# Reading mutations in a minibinder for a DUF4367 protein

The target is a DUF4367 domain-containing protein from Bacillaceae, or possibly one domain of it. Its binding site is a face of β-strands carrying D60, T70, I72, D74, T86 and F135, bordered by loops that include A61 to P64 and V91 to V93.

Target sequence: MRRLLVYYLTLSLILIGCSNEETNLTSFNNSELKSKLEEQSFHPKVPTKLPFKVSDTSFDAGPPDQKSNTYIIDFYGTENEHLGLTVSRGVAVSTNLETTGVEIGDEKGKFAENKNGVKYLSWEDEGIRYQLQYFSKTSDTEVNKGELIETAKLFQ

Starting design, a helical minibinder of 84 residues: MTLQEAILEILVYRKMKKLAEGGGHLAGVKITKEQFEKILKVLKPKAEELFKEKDPEETKKKIEEIVEELMEEFKKKEEKEEKQ

Predicted complex (target, then binder):
């Protein structure tokens, strides 16, 4: 009977709701980074989790006697991972990399990978541009597109 | 200013600090605004070419090499003037 097939298809759709969310994100204590950002001209969101355990974080804003419109933040992992973060406001941006549109929660983002395996994820939130760069050659740790997107969703 | 120029300025200043604060042959050199601006004058015309490099780490390395070379020149000039 064709009516039984419809019931089974409906039931199968309900069972597909068992999601297998895979995440390798590790909690990151961002309090020191946020403290450094309070001294700056604008205050971007920062990650709360990262796709590796952090051993060191660097923050660079340029000379202190200049109002900065860009910051560079580097996250170094315990297994030699390197994730770069560039944040900027009010600067012109262009790139030759072919990008793929992605969704980061309610935001639209762009993903790219260069021929050296560097993965890029960029988005804009409240007038601030964010770009993550994962440098795949510094460690054996794999960080994929999905993990970068999940990291970006957890900026606060 | 462009994002590439802003990144360049940050990387230049960071390298100058590393050289002055590190344990190498440029440790303890004075960083001045004049030196920073002179280094930017050399590097800004090259910015588009530098950032066309395939690998961001190679771009960073090239910038750092030029900064170190120019800081060494500043040190040599300063030592020459002290002999007078």
């Amino acid at each position: 009977m064709r009516r039984l097939l419809v019931y089974y298809l409906t039931l199968s759709l309900i069972l597909i709701g068992c999601s297998n969310e895979e995440t390798n994100l590790t909690s990151f204590n961002n309090s020191e980074l946020k403290s450094k950002l309070e001294e700056q001209s604008f205050h971007p969101k920062v990650p709360t989790k990262l796709p590796f355990k952090v051993s060191d974080t660097s923050f660079d804003a340029g000379p202190p006697d200049q109002k900065s419109n860009t910051y560079i933040i580097d996250f170094y992992g315990t297994e030699n991972e390197h994730l770069g973060l560039t944040v900027s406001r009010g600067v012109a941006v262009s790139t030759n990399l072919e990008t793929t549109g992605v969704e980061i929660g309610d935001e639209k983002g762009k993903f790219a990978e260069n021929k050296n395996g560097v993965k890029y994820l960029s988005w804009e939130d409240e007038g601030i541009r964010y770009q993550l760069q994962y440098f795949s050659k510094t460690s054996d740790t794999e960080v994929n597109k999905g993990e970068l997107i999940e990291t970006a969703k957890l900026f606060q | 200013m462009t994002l590439q120029e802003a990144i360049l300025e940050i990387l230049v200043y960071r390298k100058m600090k590393k050289l002055a604060e590190g344990g190498g042959h440029l440790a303890g050199v004075k960083i001045t605004k004049e030196q920073f601006e002179k280094i930017l004058k050399v590097l800004k015309p090259k910015a588009e070419e530098l950032f066309k490099e395939k690998d961001p780490e190679e771009t960073k390395k090239k910038i750092e090499e030029i900064v170190e070379e120019l800081m060494e020149e500043f040190k040599k000039k300063e030592e020459k003037e002290e002999k007078q």

All structures and effects here are computed rather than measured, with each outcome resting on a model's rating of the interface. Each mutant is made from, and compared with, the best design so far, called the incumbent. Mutations always refer to the binder.

## 1. F36I/P56F

What happens when helix 2 takes F36I and helix 3 takes P56F?

The mutant is a far poorer predicted binder, so the starting design remains the incumbent. I36 still rests on target P63, but F56 leaves the proline's place against target F135 and only grazes D74 and H82. Binder L3 also loses its backbone hydrogen bond to target A92, and binder I7 parts from target T86. The bulky ring may unsettle the fit, though neither mutation is isolated.

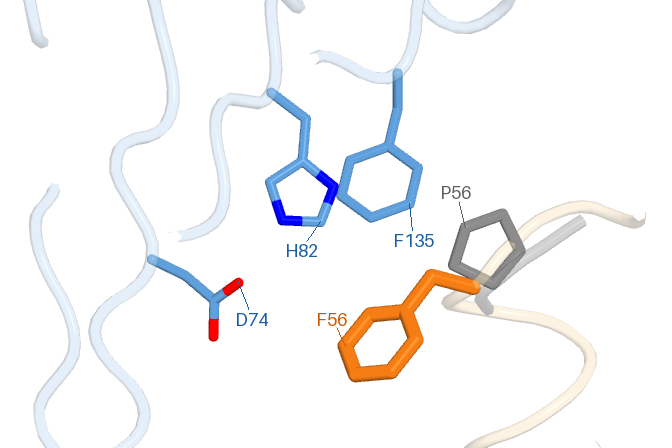
P56F near target D74, H82 and F135, with the old binder laid onto the new pose, the old side chain gray, the new one orange and target residues blue. Each close-up shows one of several predicted models, with close polar atoms joined by dashes; the text counts only contacts that most of the models share.

## 2. L3F

How does L3F, near the start of helix 1, affect the design?

It is disfavored by the calculation. The leucine lies against target V91 and V93 while its backbone hydrogen-bonds to A92. Phenylalanine keeps both valines and reaches T86, S88 and Q131, but the hydrogen bond disappears. Extra contact apparently fails to make up for displacing the backbone from this loop.

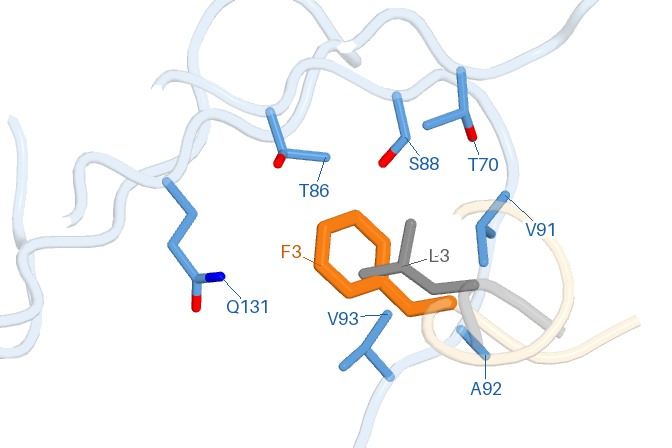
L3F among target T86, S88, V91, A92, V93 and Q131.

## 3. L3V/I7F

What follows from pairing L3V with I7F in helix 1?

By the model, this mutant is much less likely to bind. V3 retains target V91 but loses V93 and the A92 hydrogen bond. F7 meets target I72 and T86 as the isoleucine does, yet the binder shifts, separating its A6, I10 and L11 from target T70, D60 and I72 respectively. Either mutation could be responsible.

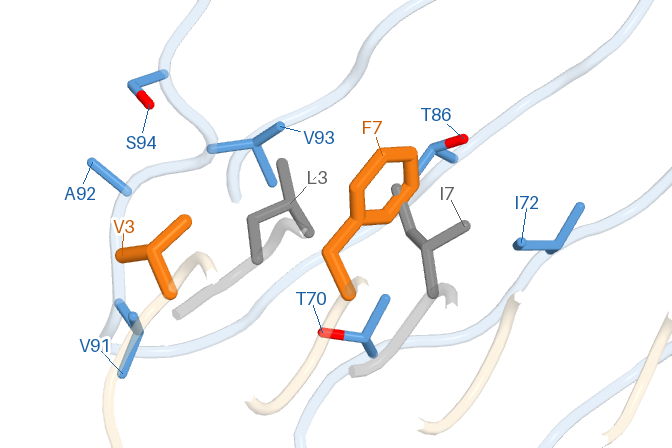
L3V/I7F with target I72, T86, V91, A92 and V93.

## 4. L3I/K54V

How does L3I fare alongside K54V, in the loop before helix 3?

The pair is inferior by the score. V54 reaches target N116 and K137, where the lysine has no steady partner. I3 touches target T86 and V93 but gives up V91 and the A92 hydrogen bond. That bond has now gone missing in every unfavorable mutant so far, which suggests it matters.

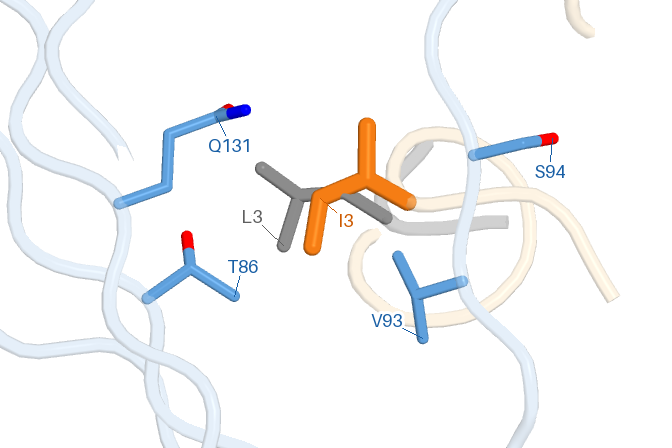
L3I near target T86, V93, S94 and Q131, with the old binder laid onto the new pose.

## 5. I10V/F36Y

What do I10V in helix 1 and F36Y in helix 2 do together?

This mutant is expected to be a stronger binder and becomes the incumbent, so both mutations carry forward. V10 keeps the isoleucine's contacts with target D60, T70 and I72 and adds A61, while Y36 stays on target P63. Binder M1 gains a backbone hydrogen bond to target A92, and binder P56 meets target V118. The smaller valine may let the helix settle more snugly, but the credit cannot be divided.

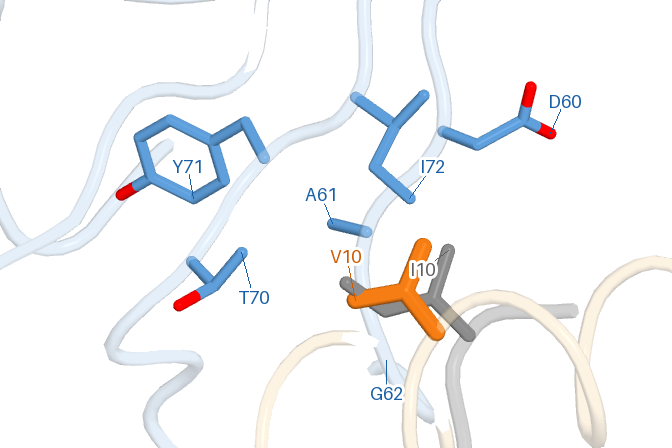
I10V beside target D60, A61, G62, T70 and I72.

## 6. D55A/E57A

What is the effect of D55A/E57A, around the start of helix 3?

The calculation strongly disfavors it. In the incumbent, D55 only brushes target N116, and E57 brushes target H82 and F135; neither alanine has a steady partner. Binder R14 also loses its salt bridge to target D74. Such light contacts explain the size of the drop poorly. Acidic residues often stabilize the start of a helix, so the cost may arise within the binder.

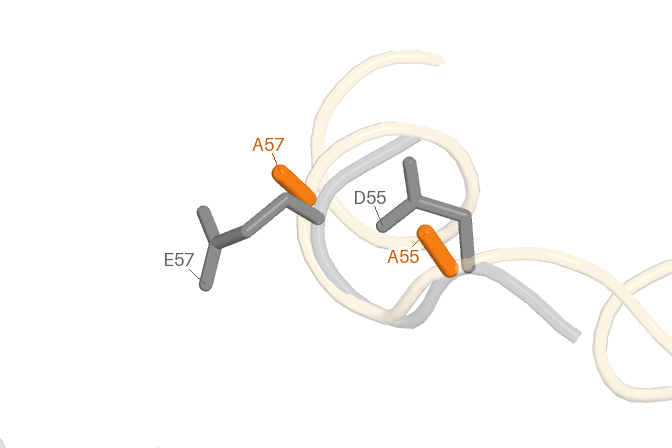
D55A/E57A, with the old binder laid onto the new pose and no target residue close enough to draw.

## 7. Q4F/D55E

Where does Q4F in helix 1, combined with D55E in the loop, leave the design?

It is about level by the score, and the incumbent stays. Position 4 trades a glancing contact with target S94 for equally faint ones with Y120 and Q133, while E55 lies against target K137. The binder shifts, and its R14 again loses target D74. That loss is tolerable here, so it is unlikely to explain the previous mutant by itself.

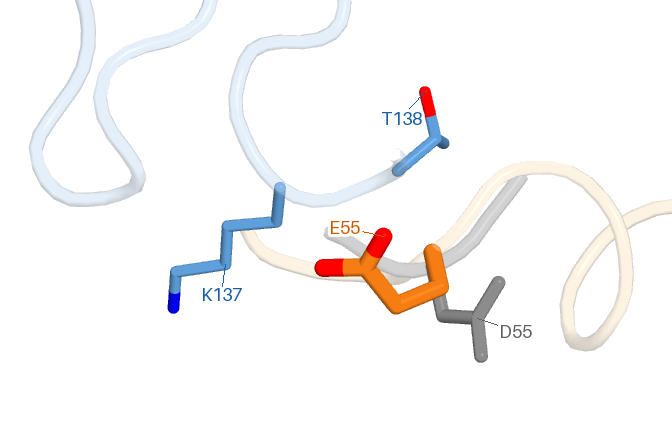
D55E near target K137 and T138, with the old binder laid onto the new pose.

## 8. K17R/E57D

How does the model respond to K17R in helix 1 with E57D in helix 3?

It finds the mutant about as likely to bind as the incumbent, and neither mutation is kept. R17 just reaches target D60, where the lysine has no steady contact. D57 skims target T138 instead of H82 and F135. Both mutations preserve charge at the fringe of the interface, which may be why little changes.

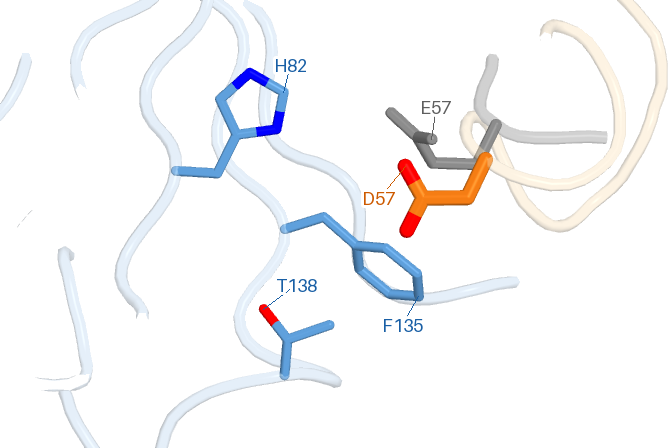
E57D with target H82, F135 and T138.

## 9. L3D/E57G

What comes of L3D together with E57G?

Predicted binding is essentially unchanged, so the incumbent stands. D3 keeps the leucine's contact with target V91 and its backbone bond to A92, touches V93, and hydrogen-bonds to both the side chain and backbone of S94. G57 only grazes target F135. Position 3 evidently need not be hydrophobic, perhaps because polar bonds to the loop can substitute, and the acid at 57 looks dispensable in this pairing.

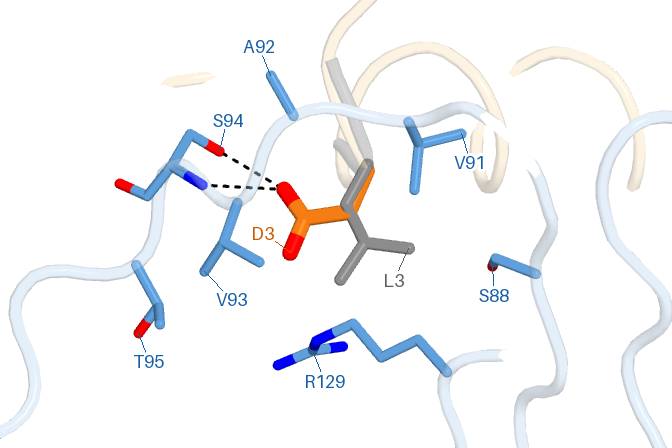
L3D beside target V91, A92, V93, S94 and R129.

## 10. V10A/Y13R

What happens with V10A/Y13R, on neighboring turns of helix 1?

The mutant is expected to be a far weaker binder. The model cannot place it with confidence, so its contacts are unknown. In the incumbent, V10 fits among target D60, A61, T70 and I72, and Y13 covers target G62, P63 and P64. Shrinking the valine and replacing the ring with a flexible, charged chain plausibly undermines both patches, though their shares are unknown.

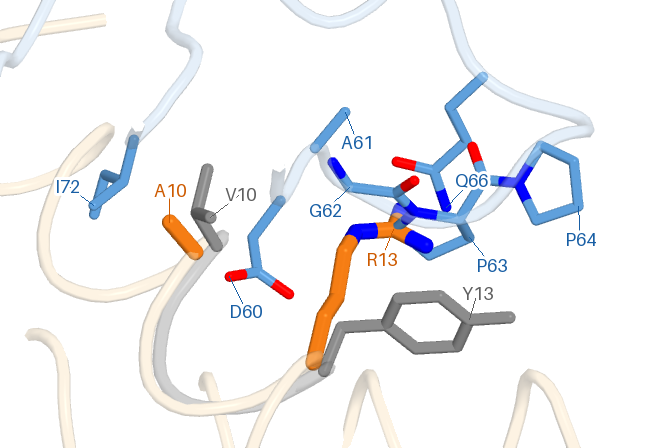
V10A/Y13R laid onto the earlier design's pose, near target D60, A61, G62, P63, P64 and I72.

## 11. Y13N/R14K

How do the adjacent mutations Y13N/R14K compare with the incumbent?

They give a poorer predicted binder. N13 hydrogen-bonds to the backbone of target A61 and still touches G62 and P63, but misses P64. K14 keeps the salt bridge to target D60 and loses the one to D74. An aromatic ring suits proline surfaces, and arginine's broad charged group spans two carboxylates more readily than lysine does, so either change could contribute.

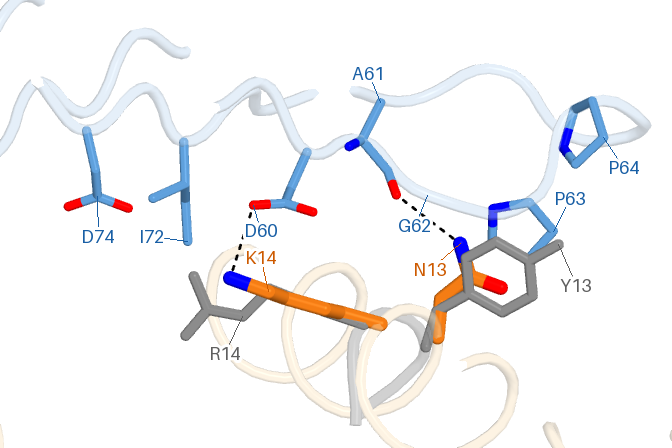
Y13N/R14K with target D60, A61, G62, P63, P64 and D74.

## 12. V10R

What does V10R do on its own?

The mutant is far inferior by the score, and no reliable bound arrangement emerges. Target D60 might seem a natural partner for arginine, but the valine also sits close against A61, T70 and I72. A long, charged side chain probably cannot fit this partly nonpolar space. With only one mutation present, the effect belongs to position 10.

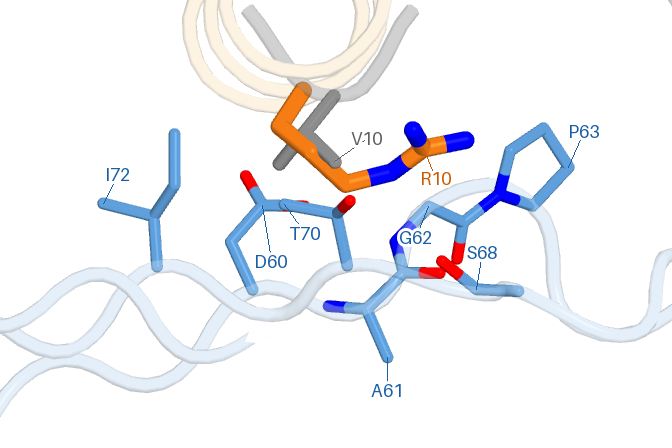
V10R near target D60, A61, T70 and I72.

## 13. L11Q/E57D

What results from L11Q in helix 1 plus E57D?

The calculation has no real preference, and the incumbent is retained. Q11 only skims target I72, which the leucine presses against. D57 rests on target F135, and binder D55 gains a hydrogen bond to target N114. Position 11 seems less demanding than its neighbor at 10, although those gains could mask a cost.

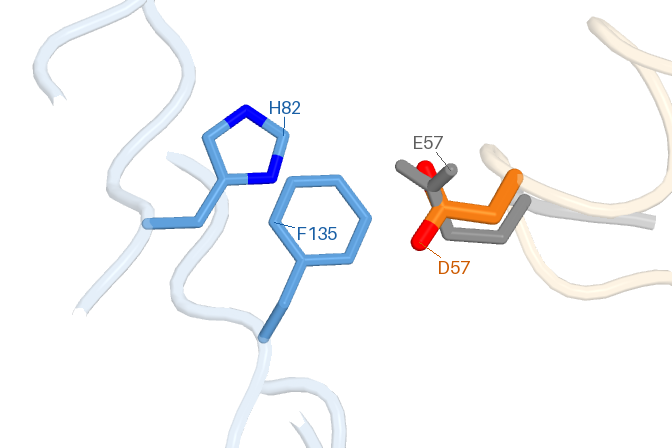
E57D beside target H82 and F135.

## 14. L3N/R14D

How does L3N/R14D, with both mutations in helix 1, perform?

It is much less likely to bind, by the model. N3 keeps the backbone bond to target A92, trades V91 for V93 and hydrogen-bonds to the backbone of S94, much like the tolerated D3. D14 forfeits the salt bridges to target D60 and D74 and puts a negative charge beside D60. That repulsion is the likelier cause, though it is not tested alone.

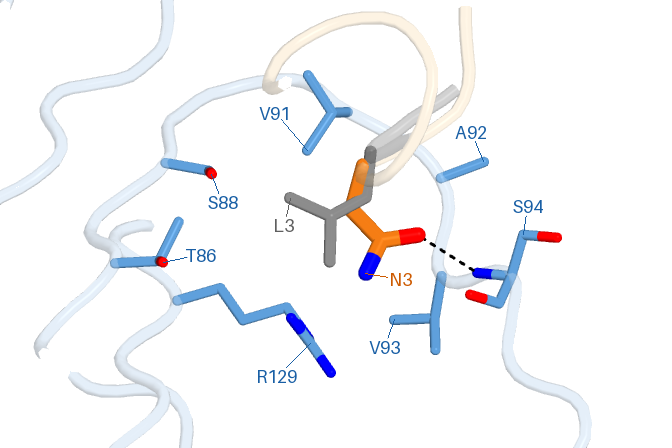
L3N among target V91, A92, V93 and S94.

## 15. M1A/K54R

What is the effect of M1A/K54R, both outside the helices?

The mutant is a comparable predicted binder and is not carried forward. A1 keeps the hydrogen bond to target A92, which uses backbone atoms and so needs no methionine. R54 has no steady partner, losing the lysine's backbone hydrogen bond with target N114, and binder P56 leaves target V118. These outlying contacts appear to count for little.

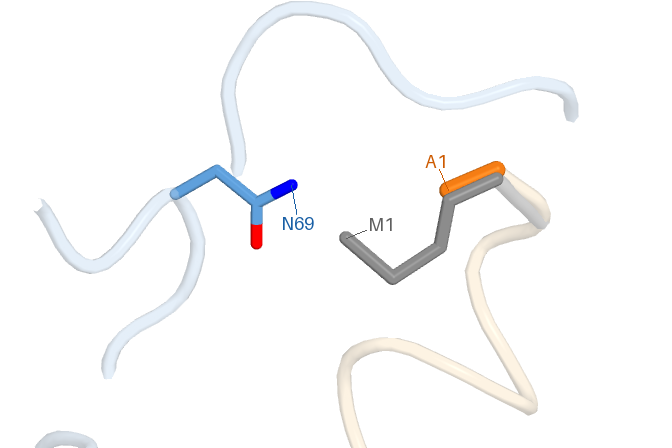
M1A near target N69.

## 16. A6S

What does A6S, in helix 1, do to the design?

It is favored by the calculation and becomes the incumbent. The alanine only brushes target N69, T70 and V91, whereas serine hydrogen-bonds to both the side chain and backbone of T70. Binder M1 also gains contact with target N69. This mutation stands alone, and its benefit probably comes from a hydroxyl that finds polar partners while adding little bulk.

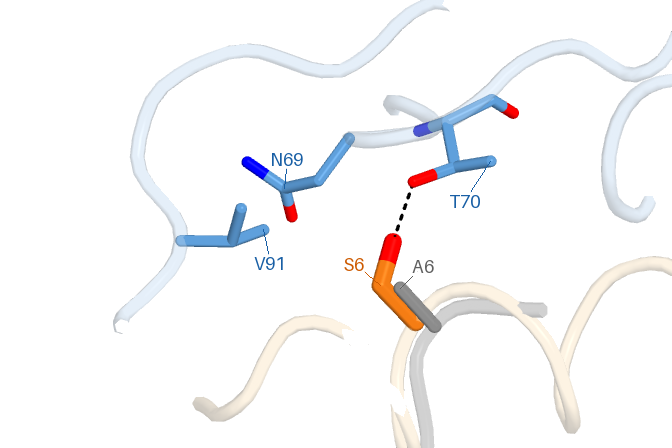
A6S with target N69, T70 and V91.

## What the target wants

The best design overall carries A6S/I10V/F36Y. It is a far better predicted binder than the start, and its interface is modelled with confidence.

Final sequence: MTLQESILEVLVYRKMKKLAEGGGHLAGVKITKEQYEKILKVLKPKAEELFKEKDPEETKKKIEEIVEELMEEFKKKEEKEEKQ

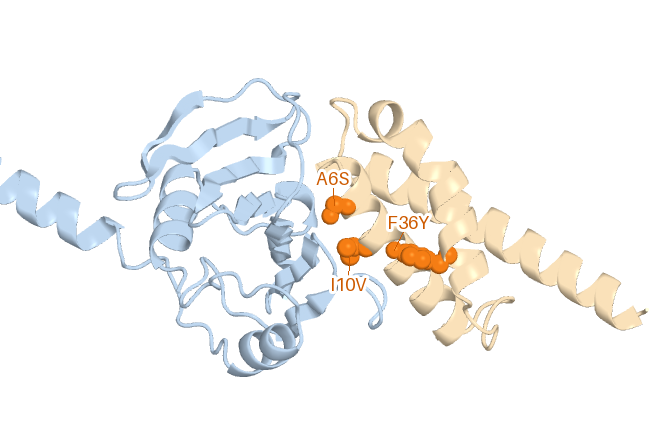
The whole final complex, with the target pale blue, the binder pale orange and the side chains that differ from the start as orange spheres.

The predictions favor an interface carried by binder helix 1. They prefer serine at position 6 to hydrogen-bond with target T70, and a compact hydrophobic residue at 10, valine in the best design, against target A61, T70 and I72. Arginine at 14 complements target D60 and D74, and isoleucine at 7 rests on target T86. Tyrosines at 13 and, from helix 2, at 36 cover the target's proline loop around P63, although the evidence for positions 7, 13, 14 and 36 comes from paired mutations.

At position 3, the predictions favor a residue that preserves the backbone bond to target A92, as leucine and aspartate do. Positions 1, 4, 11, 17, 54 and 57 appear more forgiving.

The calculations argue against arginine at 10 and phenylalanine at 3. With less certainty about the individual mutations, they also disfavor an acid at 14, β-branched residues at 3, alanine at 10, losing the ring at 13, bulky rings at 7 or 56, and removing the acids at 55 and 57 together.